# Fitting a nanobody to a helical face of a DinB family protein

The target, a DinB family protein from Chloroflexia, posed a problem of mixed chemistry. Its largely helical site combined glycines and an alanine, which offer little side chain to grip, with polar glutamines, nonpolar patches and charged edges. A binder had to cover the nonpolar parts without stranding the polar ones.

Target sequence: MLRRSQCSPATSGSPHPQRRRKPMTQSEIAPVLDLLAAFPAVLRDLTRPLDDTTLRFKPEGEWSVIENVGHLIDIEGIWTGRFQQMLAAEQPTLQRFDVDELVRQRSYQQKQLSGLLGTFSEAREQTIEFLRGLKPLHLERTGVHPTYGIITLSQAIGIMSKHDYLHHDQIEKTVAQAKEK

Starting nanobody: QVQLVESGGGLVQAGGSLRLSCAASERTFSNYPSGWFRQAPGKEREFVAAIYGNNGITDYADSVKGRFTISRDNNKNTISLQMNSLKPEDTAVYYCAAKVIRLTERSITREYHWGQGTQVTVSS

Predicted starting complex, target first:
């Protein structure tokens, strides 16, 4: 499968699948949750000034800005489902997703930015409310990620934060490409 | 206590369609892994479909993938199973289920809650 963006569906590259990452402590999680909570505003400020042509500019083999925003919504749903799985079972195998297929099926290229930003913000607010209520026992739950191997729920929070800024950077790159045309 | 009530079962010819529905007594389906299982006479109960997560991530048994679709209506606190291209081997009692997860400072408890079941019969 060819990658459409730098957002790996966690299947590109070859991290050691058996490596177990150390769980984050409660004091380490709080600043990451703050970053996650702030990200909808960061995303809004990044994308709201862009005109429709820039938002929908699609580099060959890449997502447009608006498709990147839609992808962030898809990933939010994937992680909330994975959190339920990790709480529901002992070290479940976490399903691999074809993120390019999800973006294609949901037709983000034909949708309005304001609606997508609202959807993402509301979903992220619910995610943060859920995550802030978790205790160390809950945060230590594990699952087997298709690329990273065994991860804790606390480590997943860190993965989400890094993923946010990966797409922030991807959007900046796409905007720069659109301005060169 | 969570109560689950299925409806929509019945008799249908092969190739036909049915839609099952399951209502819960509490806000269950947005909070917990939920889905459908089935049990044919003389066989063990088997997984059919599941839905979980904020945006309704779904999973299906291989035998029904592409023919059945699970969905959720959070306003009505229901899940549904749209069953298309039904085959005689789909004949079974269908059960709605939720895996209720309760979190405390010191524990995680997990409990399956089941509906009473609804019969689906697919004739040749």
């Amino acid at each position: 499968m060819l990658r459409r963006s730098q957002c790996s569906p966690a299947t590109s590259g070859s991290p050691h699948p058996q490596r177990r990452r150390k769980p984050m402590t409660q004091s380490e999680i709080a600043p990451v949750l703050d970053l996650l909570a702030a990200f909808p505003a960061v995303l809004r400020d990044l994308t709201r000034p862009l005109d429709d042509t820039t938002l929908r500019f699609k580099p060959e083999g890449e997502w447009s800005v608006i498709e990147n925003v839609g992808h962030l919504i898809d990933i939010e749903g994937i992680w909330t489902g994975r959190f339920q799985q990790m709480l529901a079972a002992e070290q479940p195998t976490l399903q691999r997703f074809d993120v390019d297929e999800l973006v294609r099926q949901r037709s983000y290229q034909q949708k309005q930015l304001s609606g997508l930003l609202g959807t993402f913000s509301e979903a992220r607010e619910q995610t943060i409310e859920f995550l802030r209520g978790l205790k160390p026992l809950h945060l230590e739950r594990t699952g087997v990620h298709p690329t990273y191997g065994i991860i804790t729920l606390s480590q997943a929070i860190g993965i989400m934060s890094k993923h946010d800024y990966l797409h922030h950077d991807q959007i900046e790159k796409t905007v720069a490409q659109a301005k060169e045309k | 206590q969570v109560q689950l009530v299925e409806s929509g079962g019945g008799l249908v010819q092969a190739g036909g369609s049915l839609r099952l529905s399951c209502a819960a007594s509490e806000r269950t389906f947005s909070n917990y892994p939920s889905g459908w299982f089935r049990q044919a006479p003389g066989k063990e109960r088997e997984f059919v479909a599941a839905i979980y997560g904020n945006n309704g991530i779904t999973d299906y048994a291989d035998s029904v993938k592409g023919r059945f679709t699970i969905s959720r209506d959070n306003n009505k606190n229901t899940i549904s199973l749209q069953m298309n291209s039904l085959k005689p081997e789909d004949t079974a009692v269908y059960y709605c289920a939720a895996k209720v997860i309760r979190l405390t400072e010191r524990s995680i408890t997990r409990e399956y809650h089941w509906g009473q079941g609804t019969q689906v019969t697919v004739s040749s």

All structures, and all verdicts on whether binding rose, fell or held, came from computation rather than experiment. Each step modified the template, meaning the best design so far. Replacements are always in the nanobody, numbered sequentially rather than by an antibody scheme.

## CDR3 and the target's loops

E105→A was predicted to be harmless. The glutamate had rested against target K135, whereas alanine only grazed K135 and L137. The acid therefore seemed dispensable, but with nothing gained the template stayed unchanged.

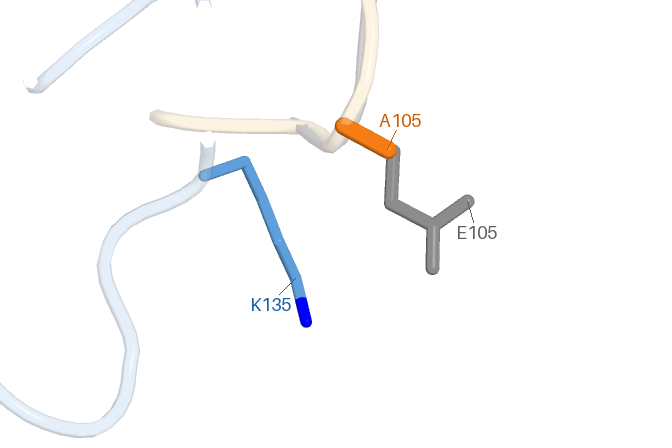
E105→A beside target K135, with the old side chain gray, the new one orange and the target's residues blue. These views use one predicted model apiece and draw its polar contacts as dashes; the description keeps to bonds found in a majority of the models.

I108→V came out as very harmful in the prediction. Isoleucine had lain against target L137, H138 and R141, and with valine no reliable complex emerged. One carbon less may have left this patch underfilled.

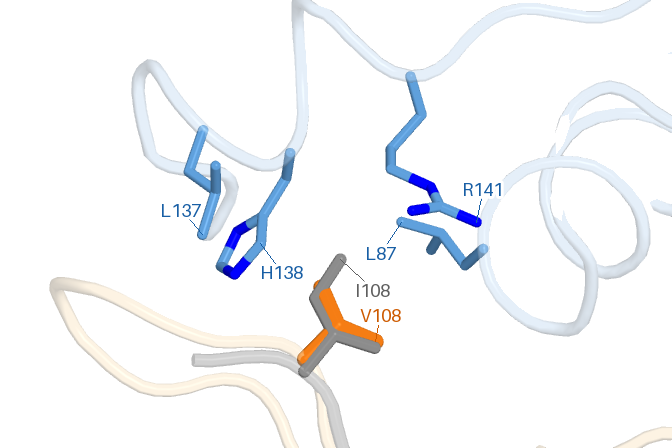
I108→V with target L87, L137, H138 and R141.

For E105→W, the prediction was severe harm. A flexible acid beside target K135 became a large, rigid ring, and the binding arrangement could no longer be placed with confidence. Since alanine had been tolerated, bulk was a likelier cause than lost charge.

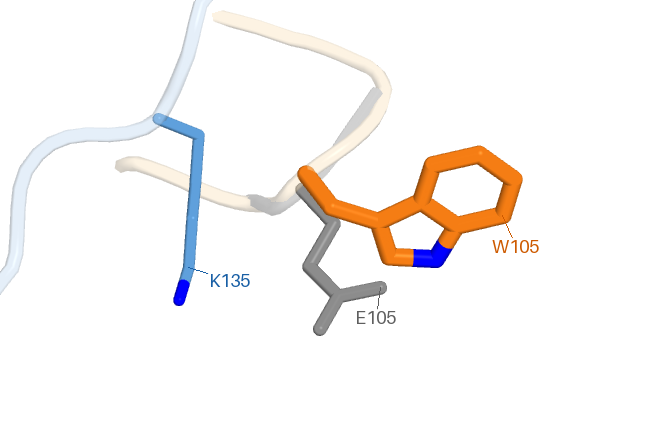
E105→W beside target K135.

K99→L + E105→D was predicted to be helpful and became the template. Leucine gave up the lysine's hydrogen bond to the backbone of target A88 but still leaned on that residue, while the shorter aspartate only brushed target K135. Binder I57 also shifted its contact from target G77 to G81. Leucine plausibly suited the alanine's methyl group better than a charged lysine, though neither replacement was tested alone.

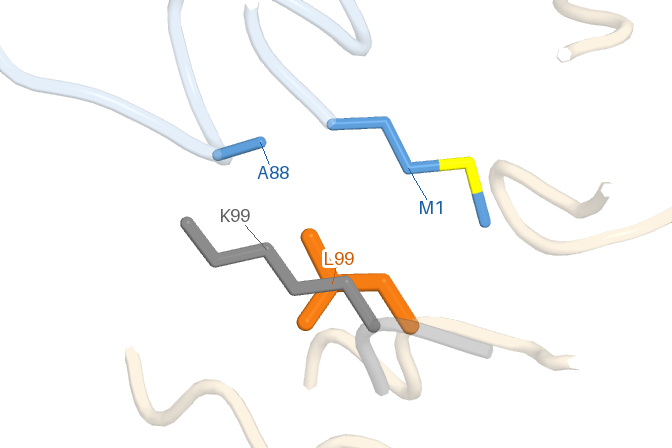
K99→L with target M1 and A88.

## CDR1 and CDR2 along the helix

P33→R was predicted to be strongly harmful. Proline had sat against target Q84, which arginine hardly reached. Binder N54 gained a hydrogen bond to the backbone of target A123, but binder Y52 lost target Q85 and binder I57 lost target G81. The compact, rigid proline may have helped seat the loops.

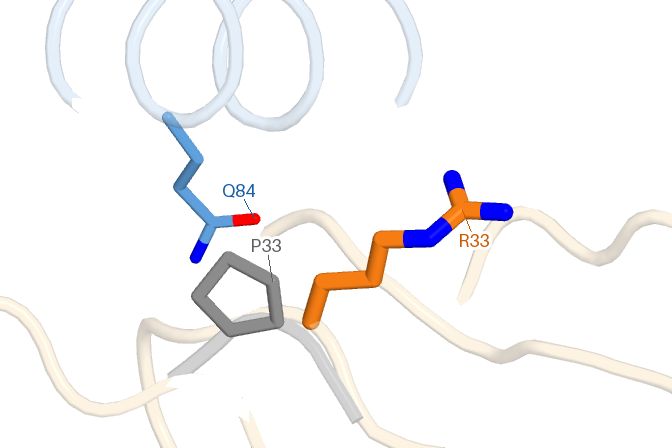
P33→R beside target Q84.

Next door, Y32→R was scored by the computation as harmless and was not kept. Both side chains only skimmed target Q84. Binder N54 and N55 lost their hydrogen bonds to target T80 and I73, which suggested that those bonds contributed little.

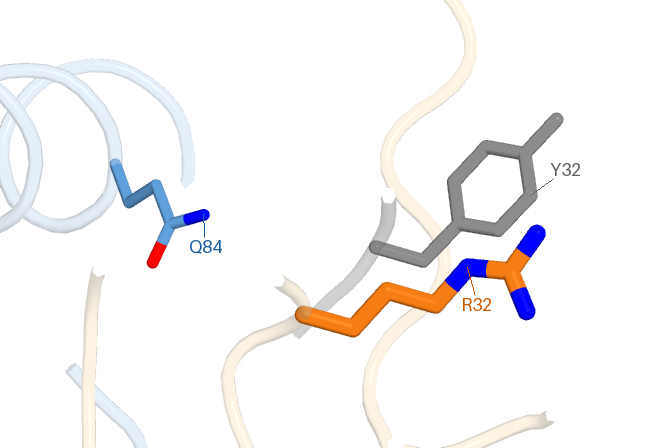
Y32→R beside target Q84.

The prediction for I57→V was helpful, so valine entered the template. It met the same target residues as isoleucine: I78, G81 and F97. Binder Y52 added contact with target Q84, while binder N54 and N55 lost some of theirs. A shorter branch may have let CDR2 settle better over the helix, where glycine allows a close approach.

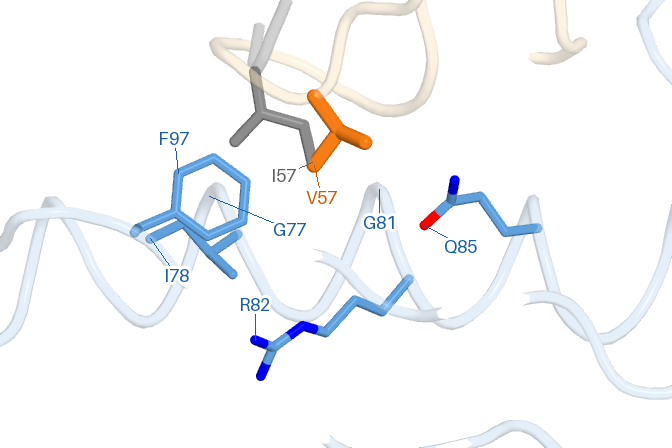
I57→V with target G77, I78, G81, R82, Q85 and F97.

Y32→N proved very harmful in the model. Like tyrosine, asparagine scarcely met target Q84, so direct contacts did not explain the result. Binder Y52 lost target Q84 and binder V57 lost target G81. Perhaps a long side chain, tyrosine or arginine, supported the loops in a way asparagine could not.

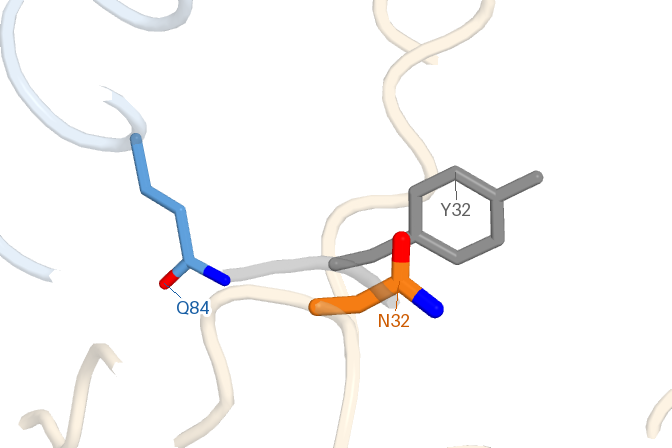
Y32→N beside target Q84.

## CDR3 packing and the CDR2 contact

S107→I + I108→L was predicted to do serious harm. Serine had been at the fringe of target L137 and H138, and isoleucine had pressed on H138 and R141, but the variant gave no dependable complex. Added bulk at 107 or altered branching at 108 could have been responsible.

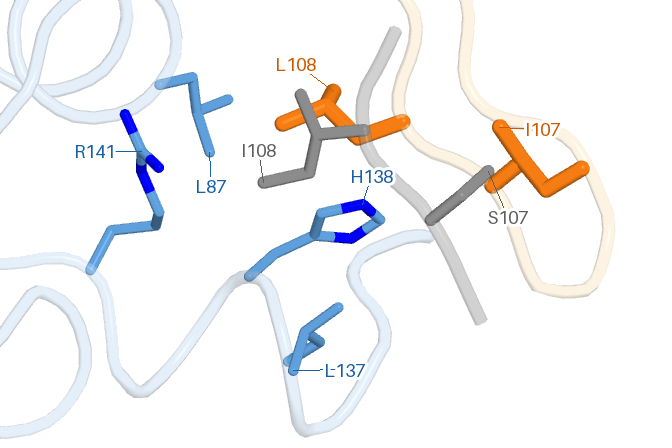
S107→I + I108→L with target L87, L137, H138 and R141.

L103→F was also predicted to be highly harmful. Leucine had nestled against target L87 and H138, whereas phenylalanine left the docking uncertain. Both are nonpolar, so the broad, flat ring was probably the wrong shape for the space.

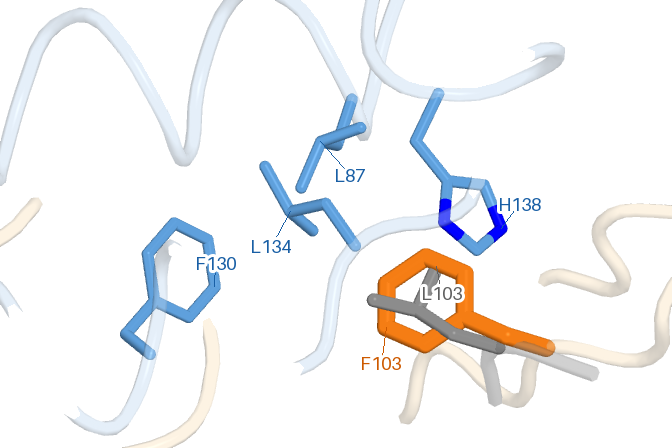
L103→F with target L87, F130, L134 and H138.

With L99→G, the computed effect was sharply harmful, and no convincing complex remained. Glycine removed the side chain that had covered target A88, and may also have loosened the base of CDR3.

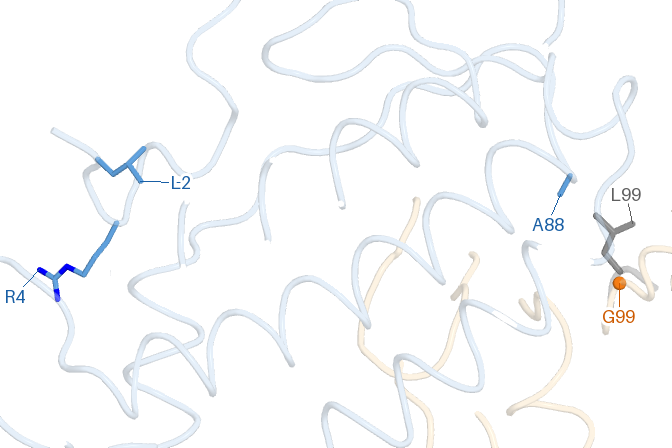
L99→G with target L2, R4 and A88.

V57→I + R106→D was predicted to be harmful. The restored isoleucine still touched target I78, G81 and F97, but binder Y52 lost target Q84. Aspartate, like the binder's arginine before it, only skirted target L137. The outcome agreed with the earlier preference for valine, although the charge reversal could have contributed.

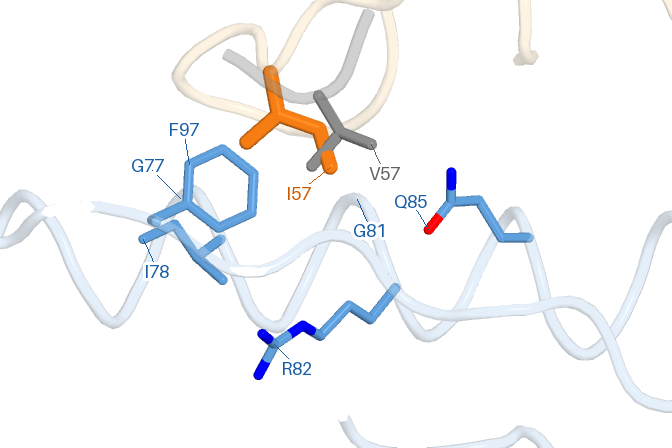
V57→I with target G77, I78, G81, R82, Q85 and F97.

Modelling found L99→V very harmful. Valine fell almost out of reach of target A88, while binder Y52 and V57 lost target Q84 and G81, respectively. Nonpolar character alone seemed insufficient: lysine and leucine were long enough to rest on A88, and valine and glycine were not.

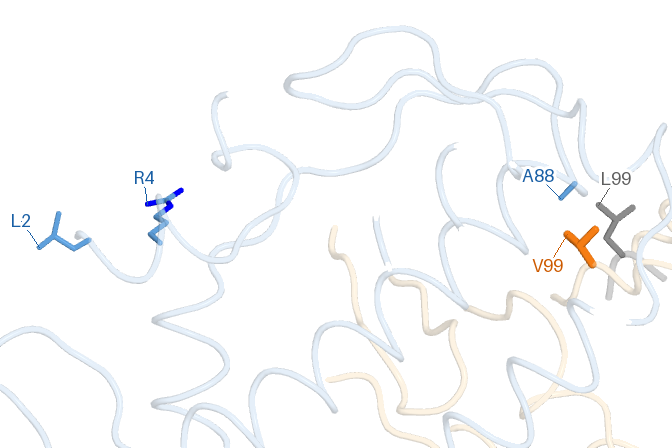
L99→V with target L2, R4 and A88.

## CDR2 and the surrounding positions

G56→I was predicted to be helpful and was carried forward. Glycine had only approached target F97, but isoleucine lay against target D74, I78, F97 and R106, and binder N54 picked up target G77. The new side chain probably filled vacant space, covering nonpolar surface and the carbon portions of the two charged residues.

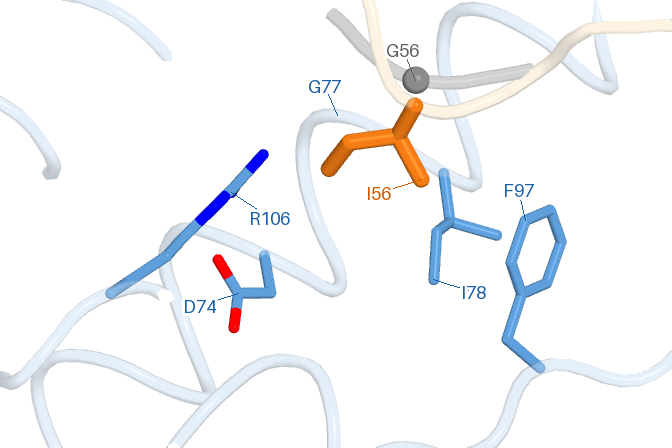
G56→I with target D74, G77, I78, F97 and R106.

S34→M + I56→G registered as harmful in the prediction. Neither serine nor methionine at 34 held a lasting contact with the target, and glycine surrendered everything I56 had touched. A new backbone hydrogen bond from binder S30 to target Q84 did not compensate. The lost packing was the likely cause, though an internal effect of methionine could not be excluded.

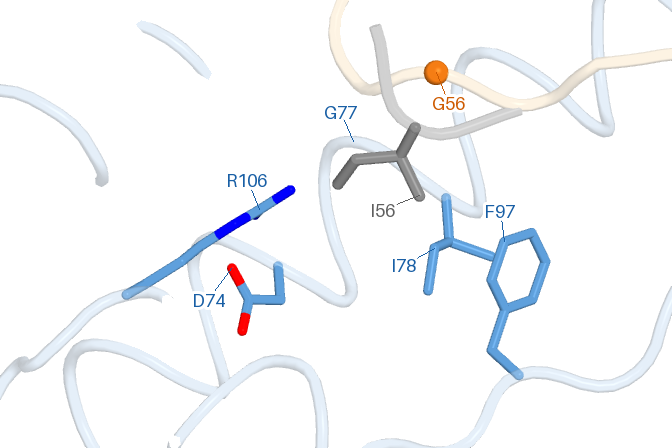
I56→G with target D74, G77, I78, F97 and R106.

In the binder, R106→T was predicted to be harmless and was left out. Arginine and threonine both made only glancing contact with target L137, so the positive charge appeared unnecessary.

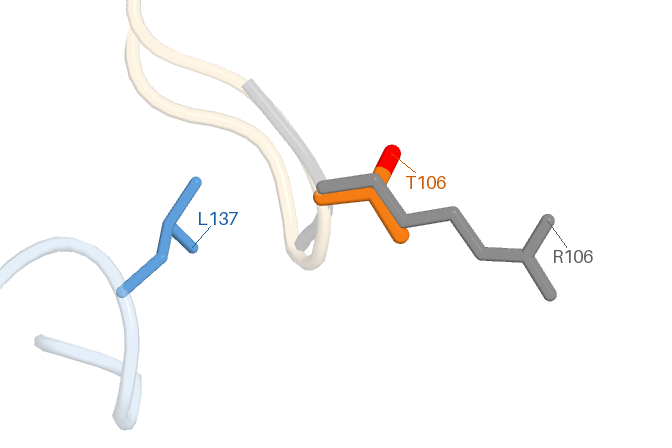
Binder R106→T beside target L137.

For Y52→H + I101→F, the predicted harm was large. Histidine kept the tyrosine's contacts with target G81, Q84 and Q85. Phenylalanine kept target L87 but lost A88, as did binder L99. The ring may have pushed CDR3 away from A88, but the smaller, more polar histidine could have shared the blame.

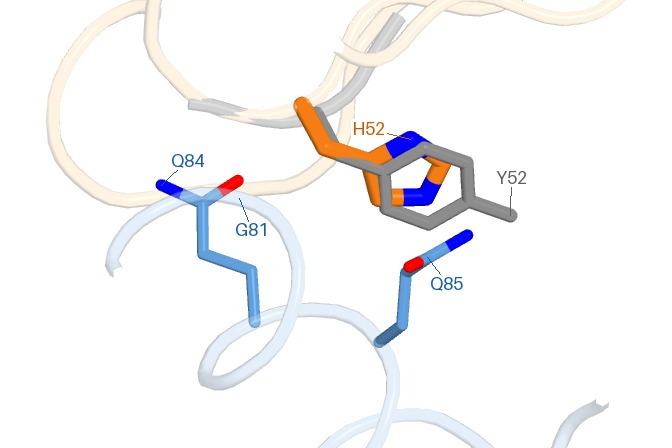
Y52→H with target G81, Q84 and Q85.

Y112→I was computed to be harmless, leaving the template as it was. Neither side chain engaged the target consistently, which fitted the lack of change.

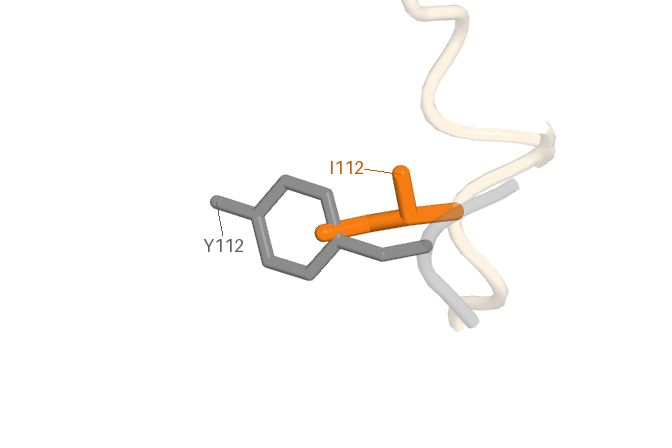
Y112→I, with no target residue close enough to be drawn.

## The interface as a whole

The best design carried G56→I + I57→V + K99→L + E105→D. It was predicted to bind far better than the starting nanobody, with a confidently modelled interface.

Final nanobody: QVQLVESGGGLVQAGGSLRLSCAASERTFSNYPSGWFRQAPGKEREFVAAIYGNNIVTDYADSVKGRFTISRDNNKNTISLQMNSLKPEDTAVYYCAALVIRLTDRSITREYHWGQGTQVTVSS

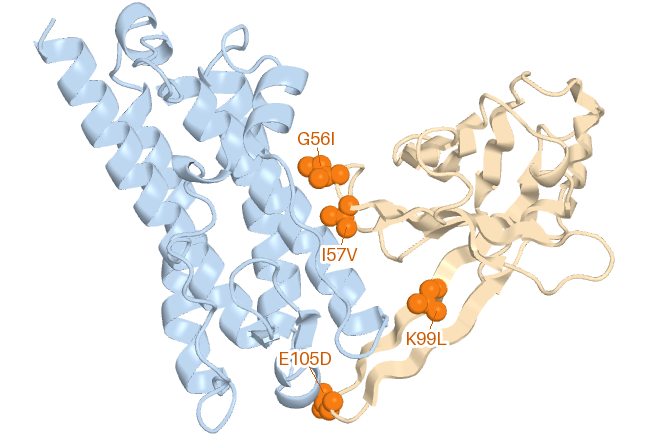
The final complex, with the target pale blue, the binder pale orange and side chains that differ from the start as orange spheres.

The predictions favored closely sized nonpolar side chains on two parts of the target. Around target I78, G81 and F97, they preferred isoleucine at binder 56 and the shorter valine at 57. Around target L87, A88 and H138, they favored binder L99, I101, L103 and I108, with leucine's reach apparently important at 99.

Between those patches, binder P33 and Y52 rested on target Q84. Hydrogen bonds persisted from the backbones of binder N31 and G53 to target Q84, from the backbone of binder T104 to target H138, and from binder R110 to the backbone of target L87 and A88. These positions were mostly untested, apart from 33 and 52.

Binder 105 tolerated alanine or an acid, and 106 and 112 each accepted a substitute. The predictions argued against large rings at 103 and 105, shorter side chains at 99 and 108, arginine at 33 and asparagine at 32. Overall, they favored filling open space beside the target's nonpolar residues while preserving the size and shape of side chains that already fitted.